Substitutions in a minibinder against a Streptomyces DUF4429 protein

The target is a DUF4429 domain-containing protein from Streptomyces.

Target sequence: MDIQVKGVLGTISYDGEWVTITKAPVGPKPAPVRIRAADITGTRFKAGSLLMHGYVQFVLPGSLAAGEKSGLTHGGRPPYEDPHSLSIPRKSNDAAEKLIAAVEQARS

Starting binder sequence: SSIDEEMARFFAALSARTGMTLRALGLILEREIGPREALEIVKRLRKALKRMGEDIDEEDFDELERYLEEEARQ

Structure prediction before any mutation:
Amino acid sequence: MDIQVKGVLGTISYDGEWVTITKAPVGPKPAPVRIRAADITGTRFKAGSLLMHGYVQFVLPGSLAAGEKSGLTHGGRPPYEDPHSLSIPRKSNDAAEKLIAAVEQARS
Amino acid sequence: SSIDEEMARFFAALSARTGMTLRALGLILEREIGPREALEIVKRLRKALKRMGEDIDEEDFDELERYLEEEARQ
Repeated sequence: MDIQVKGVLGTISYDGEWVTITKAPVGPKPAPVRIRAADITGTRFKAGSLLMHGYVQFVLPGSLAAGEKSGLTHGGRPPYEDPHSLSIPRKSNDAAEKLIAAVEQARS
Repeated sequence: SSIDEEMARFFAALSARTGMTLRALGLILEREIGPREALEIVKRLRKALKRMGEDIDEEDFDELERYLEEEARQ
């Protein structure tokens, strides 16, 4: 377990091969989402700030990041329901950047 | 279990859904109901989140509370 990012109501971890997104909403926890780095076709990152959380989003084959359809005029934030993304508080910015860099190295 | 925990879950969910930080939500509360009332809710929210085991940004809450305390004196 090499890199972990604490997000808003969830975590993202990366072990060198697999990204795991674990969400902890109110109520029953869903199963973790696991994404092999080699299958990721893109990553999106926005740094969190005092007033707005950032986010990390992974793009998979055959899909588009939800925000890309209208993101230029709306900032491109993934919808809350996107299972391949997680909002990031600004304290987690550095960890998120490290995780994304590691994933990008592995997916090529 | 308590009304405060239900409130804390609501604000955490709203934060997650909108992308707004709890700091931003606290500032909106100040605008809507005034600094004295907003401070009271922020203190209850902070305490409830801690009881629920949430890892909160203590410094961020300290700064927000200090700001609201100053506004409440004016």

All structures and outcomes here are computed predictions, with no confirmation by experiment.

Step 1. What does arginine in place of Ala16, in the binder's first helix, do?

Result: It is predicted to be harmful, so the starting design remains the incumbent, the best so far. Alanine rests against target Leu9 and Tyr80, whereas arginine keeps only Tyr80. Binder Arg9 also loses target Val26, and binder Arg17 loses target Tyr80 and Glu81, suggesting that the long side chain unsettles the helix.

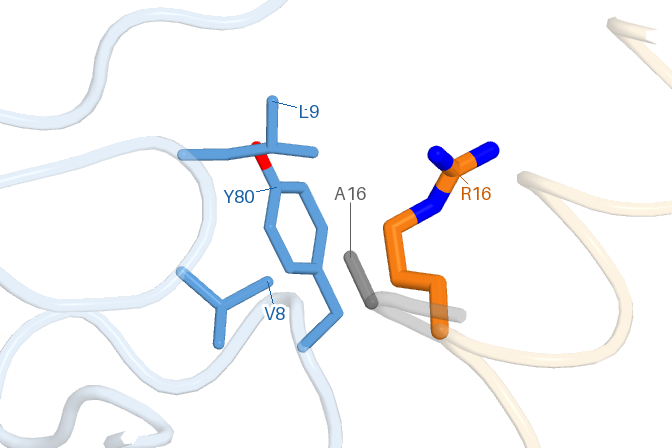
Arginine in place of binder Ala16 near target Val8, Leu9 and Tyr80, with the old side chain gray, the new one orange and target residues blue. In every panel, a dashed line is a polar contact in that particular model; the text counts only contacts that most of the models share.

Step 2. How does the binder fare with glutamate in place of Arg9, in helix 1, and serine in place of loop residue Asp57?

Result: It ranks lower, and both are dropped. Glutamate still lies against target Val26, while serine trades aspartate's packing against target Lys91 for a hydrogen bond. Packing with target Met52 and Lys6 is lost elsewhere, but neither substitution can be blamed alone.

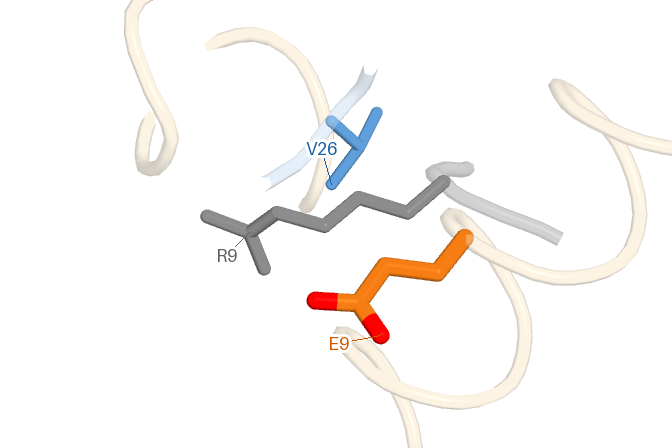
Glutamate in place of binder Arg9, beside target Val26.

Step 3. What follows from glutamate in place of Arg23, in the binder's second helix?

Result: Predicted affinity falls, and the incumbent stays. Arginine sits near the like charge of target Arg90. Glutamate removes that pairing and grazes target Leu50, while binder Asp60 gains a salt bridge to Arg90. These seemingly favorable changes do not explain the loss.

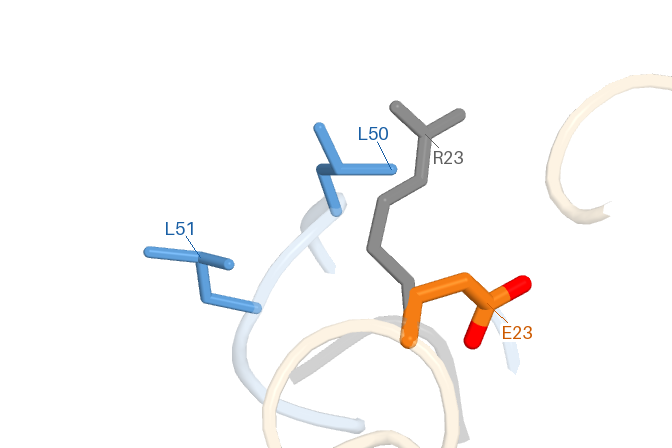
Glutamate in place of binder Arg23, with target Leu50 and Leu51.

Step 4. What if the binder's loops carry tyrosine in place of Thr21 and serine in place of both Asp55 and Asp57?

Result: The design ranks far lower and is discarded. Thr21 nestles among target Leu50, Leu51, Met52 and His53, hydrogen bonding to the backbone of both leucines, while the aspartates meet target Lys6 and Lys91. The variant cannot be placed reliably on the target, so its contacts are unknown.

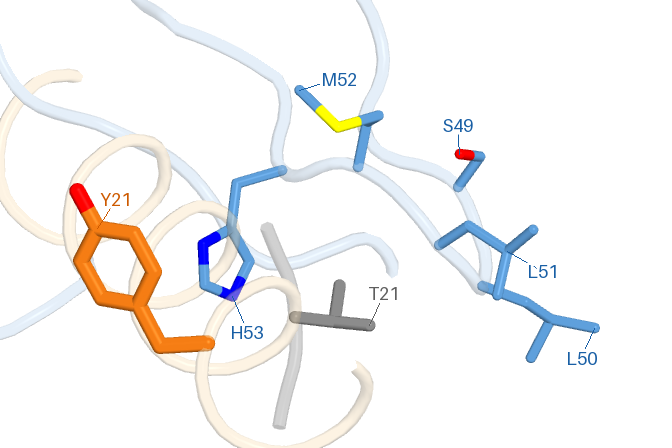
Tyrosine in place of binder Thr21, laid onto the earlier design's pose beside target Ser49 through His53.

Step 5. What is the effect of valine in place of Ala12, in the binder's first helix?

Result: It is predicted to be helpful, and this design becomes the incumbent. Alanine hardly reaches target Leu9, whereas valine settles against it. The larger nonpolar side chain probably covers more of this hydrophobic spot.

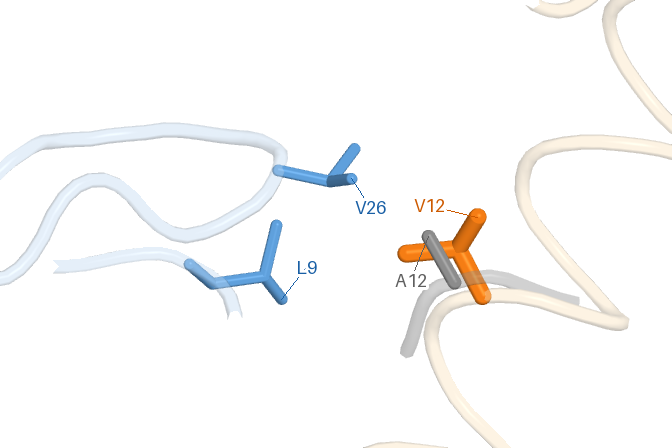
Valine in place of binder Ala12, with target Leu9 and Val26.

Step 6. What happens with leucine in place of Gly19 and isoleucine in place of Thr21, in the binder's first loop?

Result: The design is predicted to bind far worse and is set aside. In the incumbent, these residues pair backbone to backbone with target His53 and Leu51, but the variant has no dependable modelled position. Losing threonine's hydroxyl, crowding the glycine site, or both could be responsible.

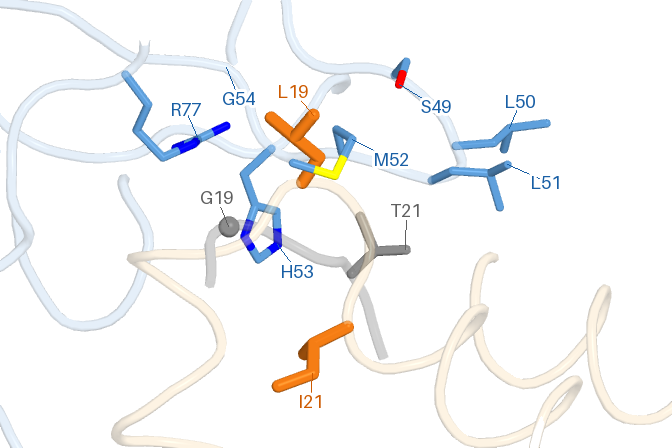
Leucine and isoleucine in place of binder Gly19 and Thr21, laid onto the earlier design's pose near target Ser49 through Gly54 and Arg77.

Step 7. How does the binder respond to isoleucine in place of Val12, proline in place of Gly19 and, in helix 2, leucine in place of Ala24?

Result: The set is predicted to be harmless but no better, and is not kept. Isoleucine reaches target Val26 as well as Leu9, and leucine meets target Leu51 as alanine does. Proline retains the backbone bond to target His53 and adds Met52 and Arg77. Packing lost by binder Met20 and Asp55 may offset these gains.

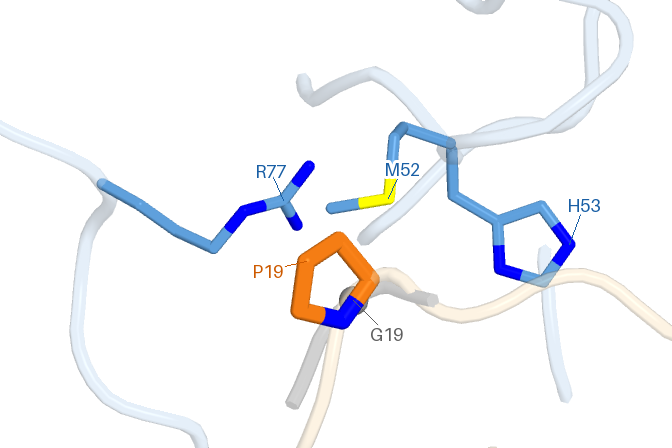
Proline in place of binder Gly19, with target Met52, His53 and Arg77.

Step 8. What comes of alanine in place of binder Val12, together with proline in place of Arg36 and leucine in place of Ile41 in helix 3?

Result: The combination is expected to hurt, so the incumbent stands. Alanine only brushes target Leu9 and Val26, giving up valine's packing on Leu9. That agrees with step 5, although the helix 3 substitutions, which make no lasting target contact, could affect the fold.

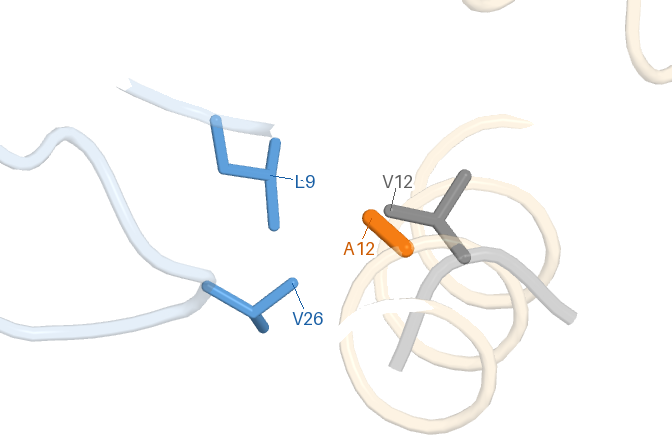
Alanine in place of binder Val12, with target Leu9 and Val26.

Step 9. What about phenylalanine in place of both Asp57, in a binder loop, and Asp60, in helix 4?

Result: Predicted affinity falls, and both aspartates stay. Position 57 gives up target Lys91 for glancing contact with Val8 and His53, while the ring at 60 merely skims target Leu50, His53 and Pro89. Acidic side chains may better suit the neighborhood of target Arg90 and Lys91.

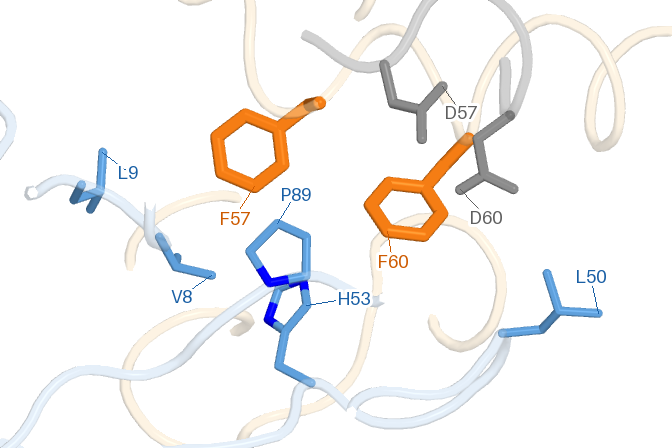
Phenylalanine in place of binder Asp57 and Asp60, with the old binder laid onto the new pose near target Val8, Leu50, His53 and Pro89.

Step 10. What does phenylalanine in place of Met20, in the binder's first loop, do?

Result: The design ranks about the same, and methionine stays. Both side chains lie against target Met52, which seems to accept either a flexible or an aromatic hydrophobic partner.

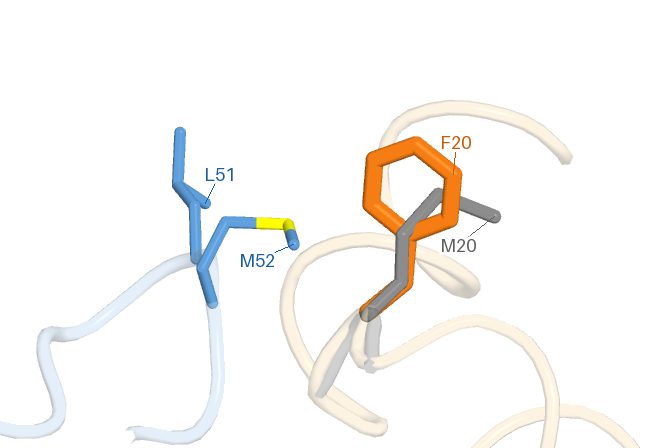
Phenylalanine in place of binder Met20, with target Leu51 and Met52.

Step 11. How does alanine in place of Ser15, in the binder's first helix, fare?

Result: It is predicted to be harmful and is dropped. Both residues make only faint contact with target His53, so the contacts offer no clear explanation. The serine hydroxyl may be useful near that polar ring.

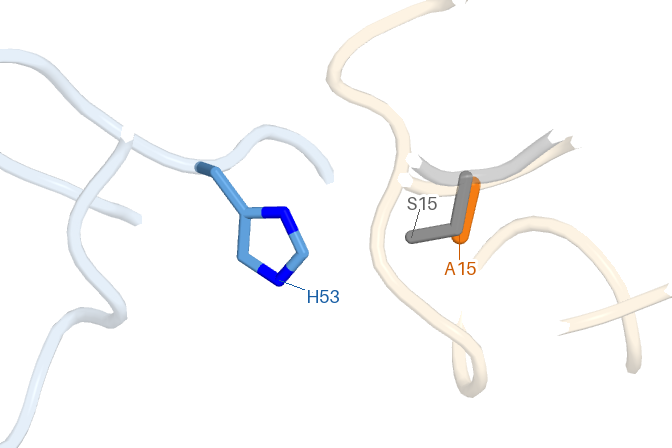
Alanine in place of binder Ser15, beside target His53.

Step 12. What if the binder has glutamate in place of Ile3, in helix 1, and tyrosine in place of loop residue Glu54?

Result: Predicted affinity is about unchanged, and neither is kept. Position 3 has no steady contact either way. Tyrosine leans on target Leu9, which Glu54 scarcely reaches, and binder Val12 gains target Val26, yet the added packing brings no net benefit.

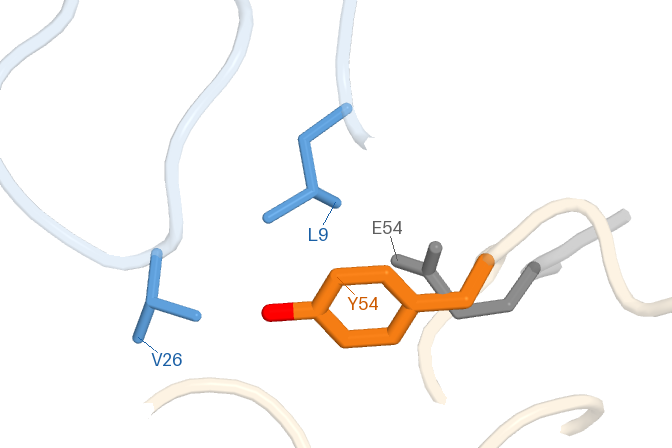
Tyrosine in place of binder Glu54, with target Leu9 and Val26.

Step 13. What follows from isoleucine in place of Arg17, in the binder's first helix, and tryptophan in place of Gly19?

Result: The design ranks far lower and is discarded. Isoleucine loses arginine's packing on target Tyr80 and its salt bridge to Glu81. Tryptophan keeps the backbone bond to target His53 and reaches Arg77, but binder Met20 loses target Met52. Either the missing arginine or the bulky ring could account for the drop.

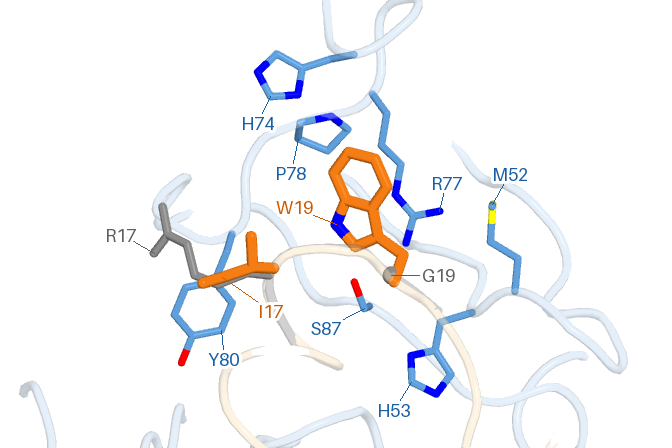
Isoleucine and tryptophan in place of binder Arg17 and Gly19, near target Met52, His53, Arg77 and Tyr80.

Step 14. What is the effect of leucine in place of binder Val12?

Result: It is predicted to be harmless, with no gain, so valine stays. Leucine touches target Leu9 only lightly yet ranks about level. Nonpolar bulk beyond alanine may therefore matter more than that particular contact.

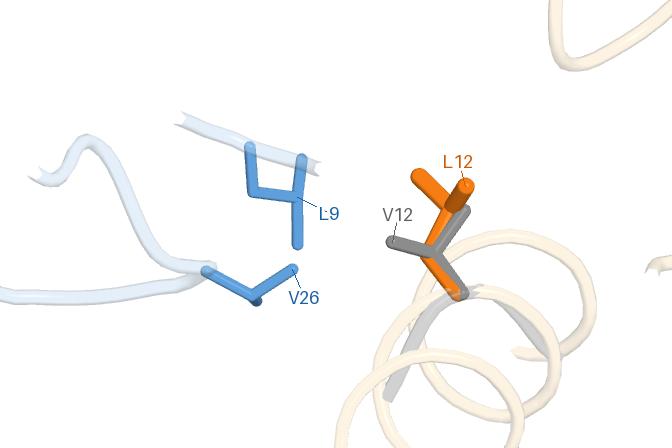
Leucine in place of binder Val12, with target Leu9 and Val26.

Step 15. How does the binder fare with aspartate in place of Ala13 in helix 1, phenylalanine in place of Met20 and lysine in place of Ala24?

Result: It ranks higher, and all three enter the incumbent. Aspartate meets target Val26, where alanine has no steady contact. Phenylalanine keeps target Met52, and lysine keeps Leu51, plausibly through its hydrocarbon stem. Binder Ala16 gains target Leu9, though the salt bridge to target Glu81 and packing on Lys6 and Lys91 lapse. Phenylalanine alone is neutral in step 10, which points to the other two or to the combination.

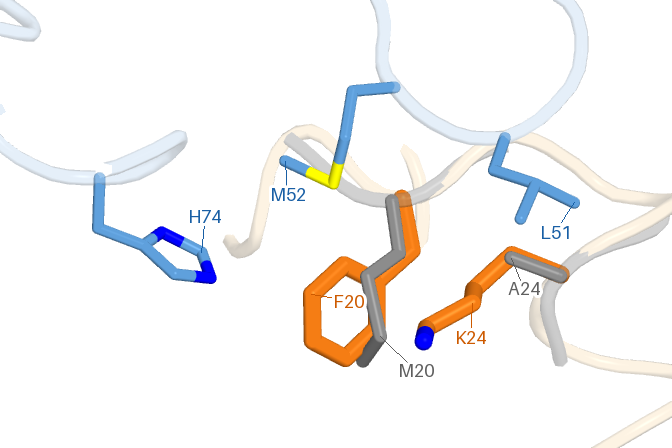
Phenylalanine and lysine in place of binder Met20 and Ala24, with target Leu51, Met52 and His74.

Step 16. What happens with lysine in place of binder Arg9 and phenylalanine in place of binder Arg23?

Result: Predicted affinity rises, and both are carried forward. Lysine, like arginine, just grazes target Val26. Phenylalanine sits against target Leu50 and Leu51, which Arg23 only brushes. Binder Asp55 and Asp57 regain their packing on target Lys6 and Lys91, and binder Asp60 forms a salt bridge with target Arg90. Covering the leucines plausibly contributes, though neither substitution is tested alone.

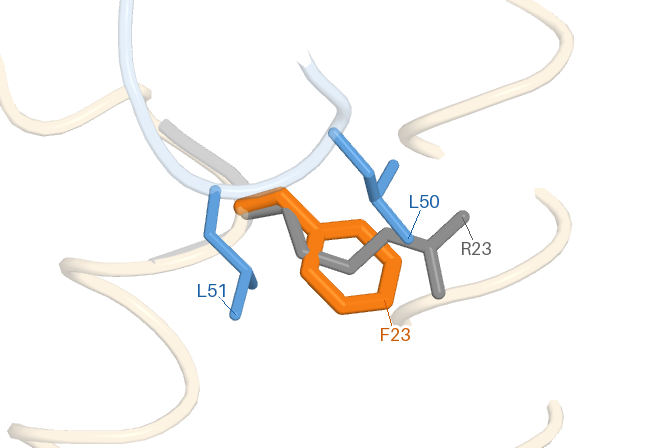
Phenylalanine in place of binder Arg23, with target Leu50 and Leu51.

Step 17. What does methionine in place of binder Phe23 do?

Result: The design is predicted to bind worse, so phenylalanine stays. Methionine contacts the same two target leucines, but a rigid, broad ring may cover them better. Helix 1 contacts also shift, and binder Ser15 loses a hydrogen bond to target His53.

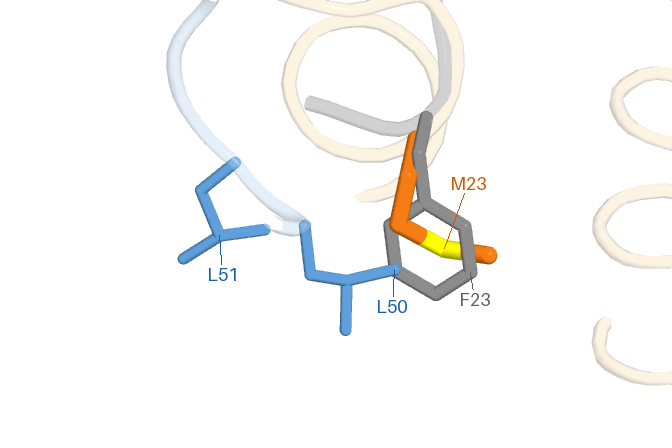
Methionine in place of binder Phe23, with target Leu50 and Leu51.

The best design overall comes from step 16 and ranks far higher than the start. Its substituted residues are Lys9, Val12, Asp13, Phe20, Phe23 and Lys24.

Final binder sequence: SSIDEEMAKFFVDLSARTGFTLFKLGLILEREIGPREALEIVKRLRKALKRMGEDIDEEDFDELERYLEEEARQ

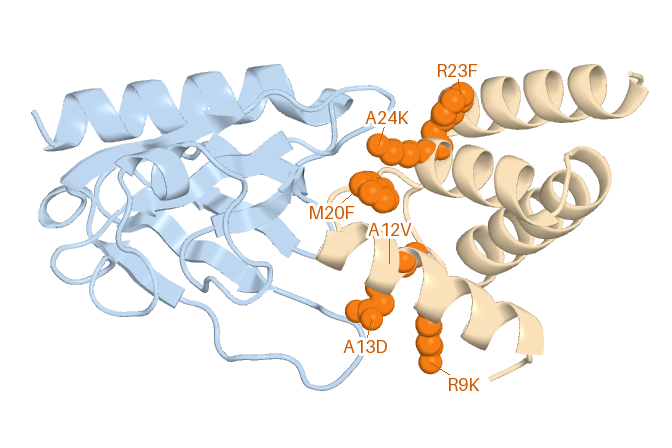
The whole final complex, with the target pale blue, the binder pale orange and side chains that differ from the start as orange spheres.

Against this target, the predictions favor a binder loop whose Gly19 and Thr21 pair with the backbone of target His53 and Leu51. Around it they favor hydrophobic cover: a side chain larger than alanine at binder position 12 near target Leu9, methionine or phenylalanine at 20 against target Met52, and phenylalanine at 23 over target Leu50 and Leu51.

They also favor keeping the binder's small Ala16, its Ser15 beside target His53, and its Arg17 on target Tyr80. Aspartates at binder positions 55, 57 and 60 complement target Lys6, Lys91 and Arg90, respectively.

In the binder, the predictions argue against alanine at 15, arginine at 16, glutamate or methionine at 23, and paired aromatic rings at 57 and 60. The largest predicted losses come from combinations that replace Thr21 with a larger side chain, or that remove Arg17 while putting a bulky ring at 19.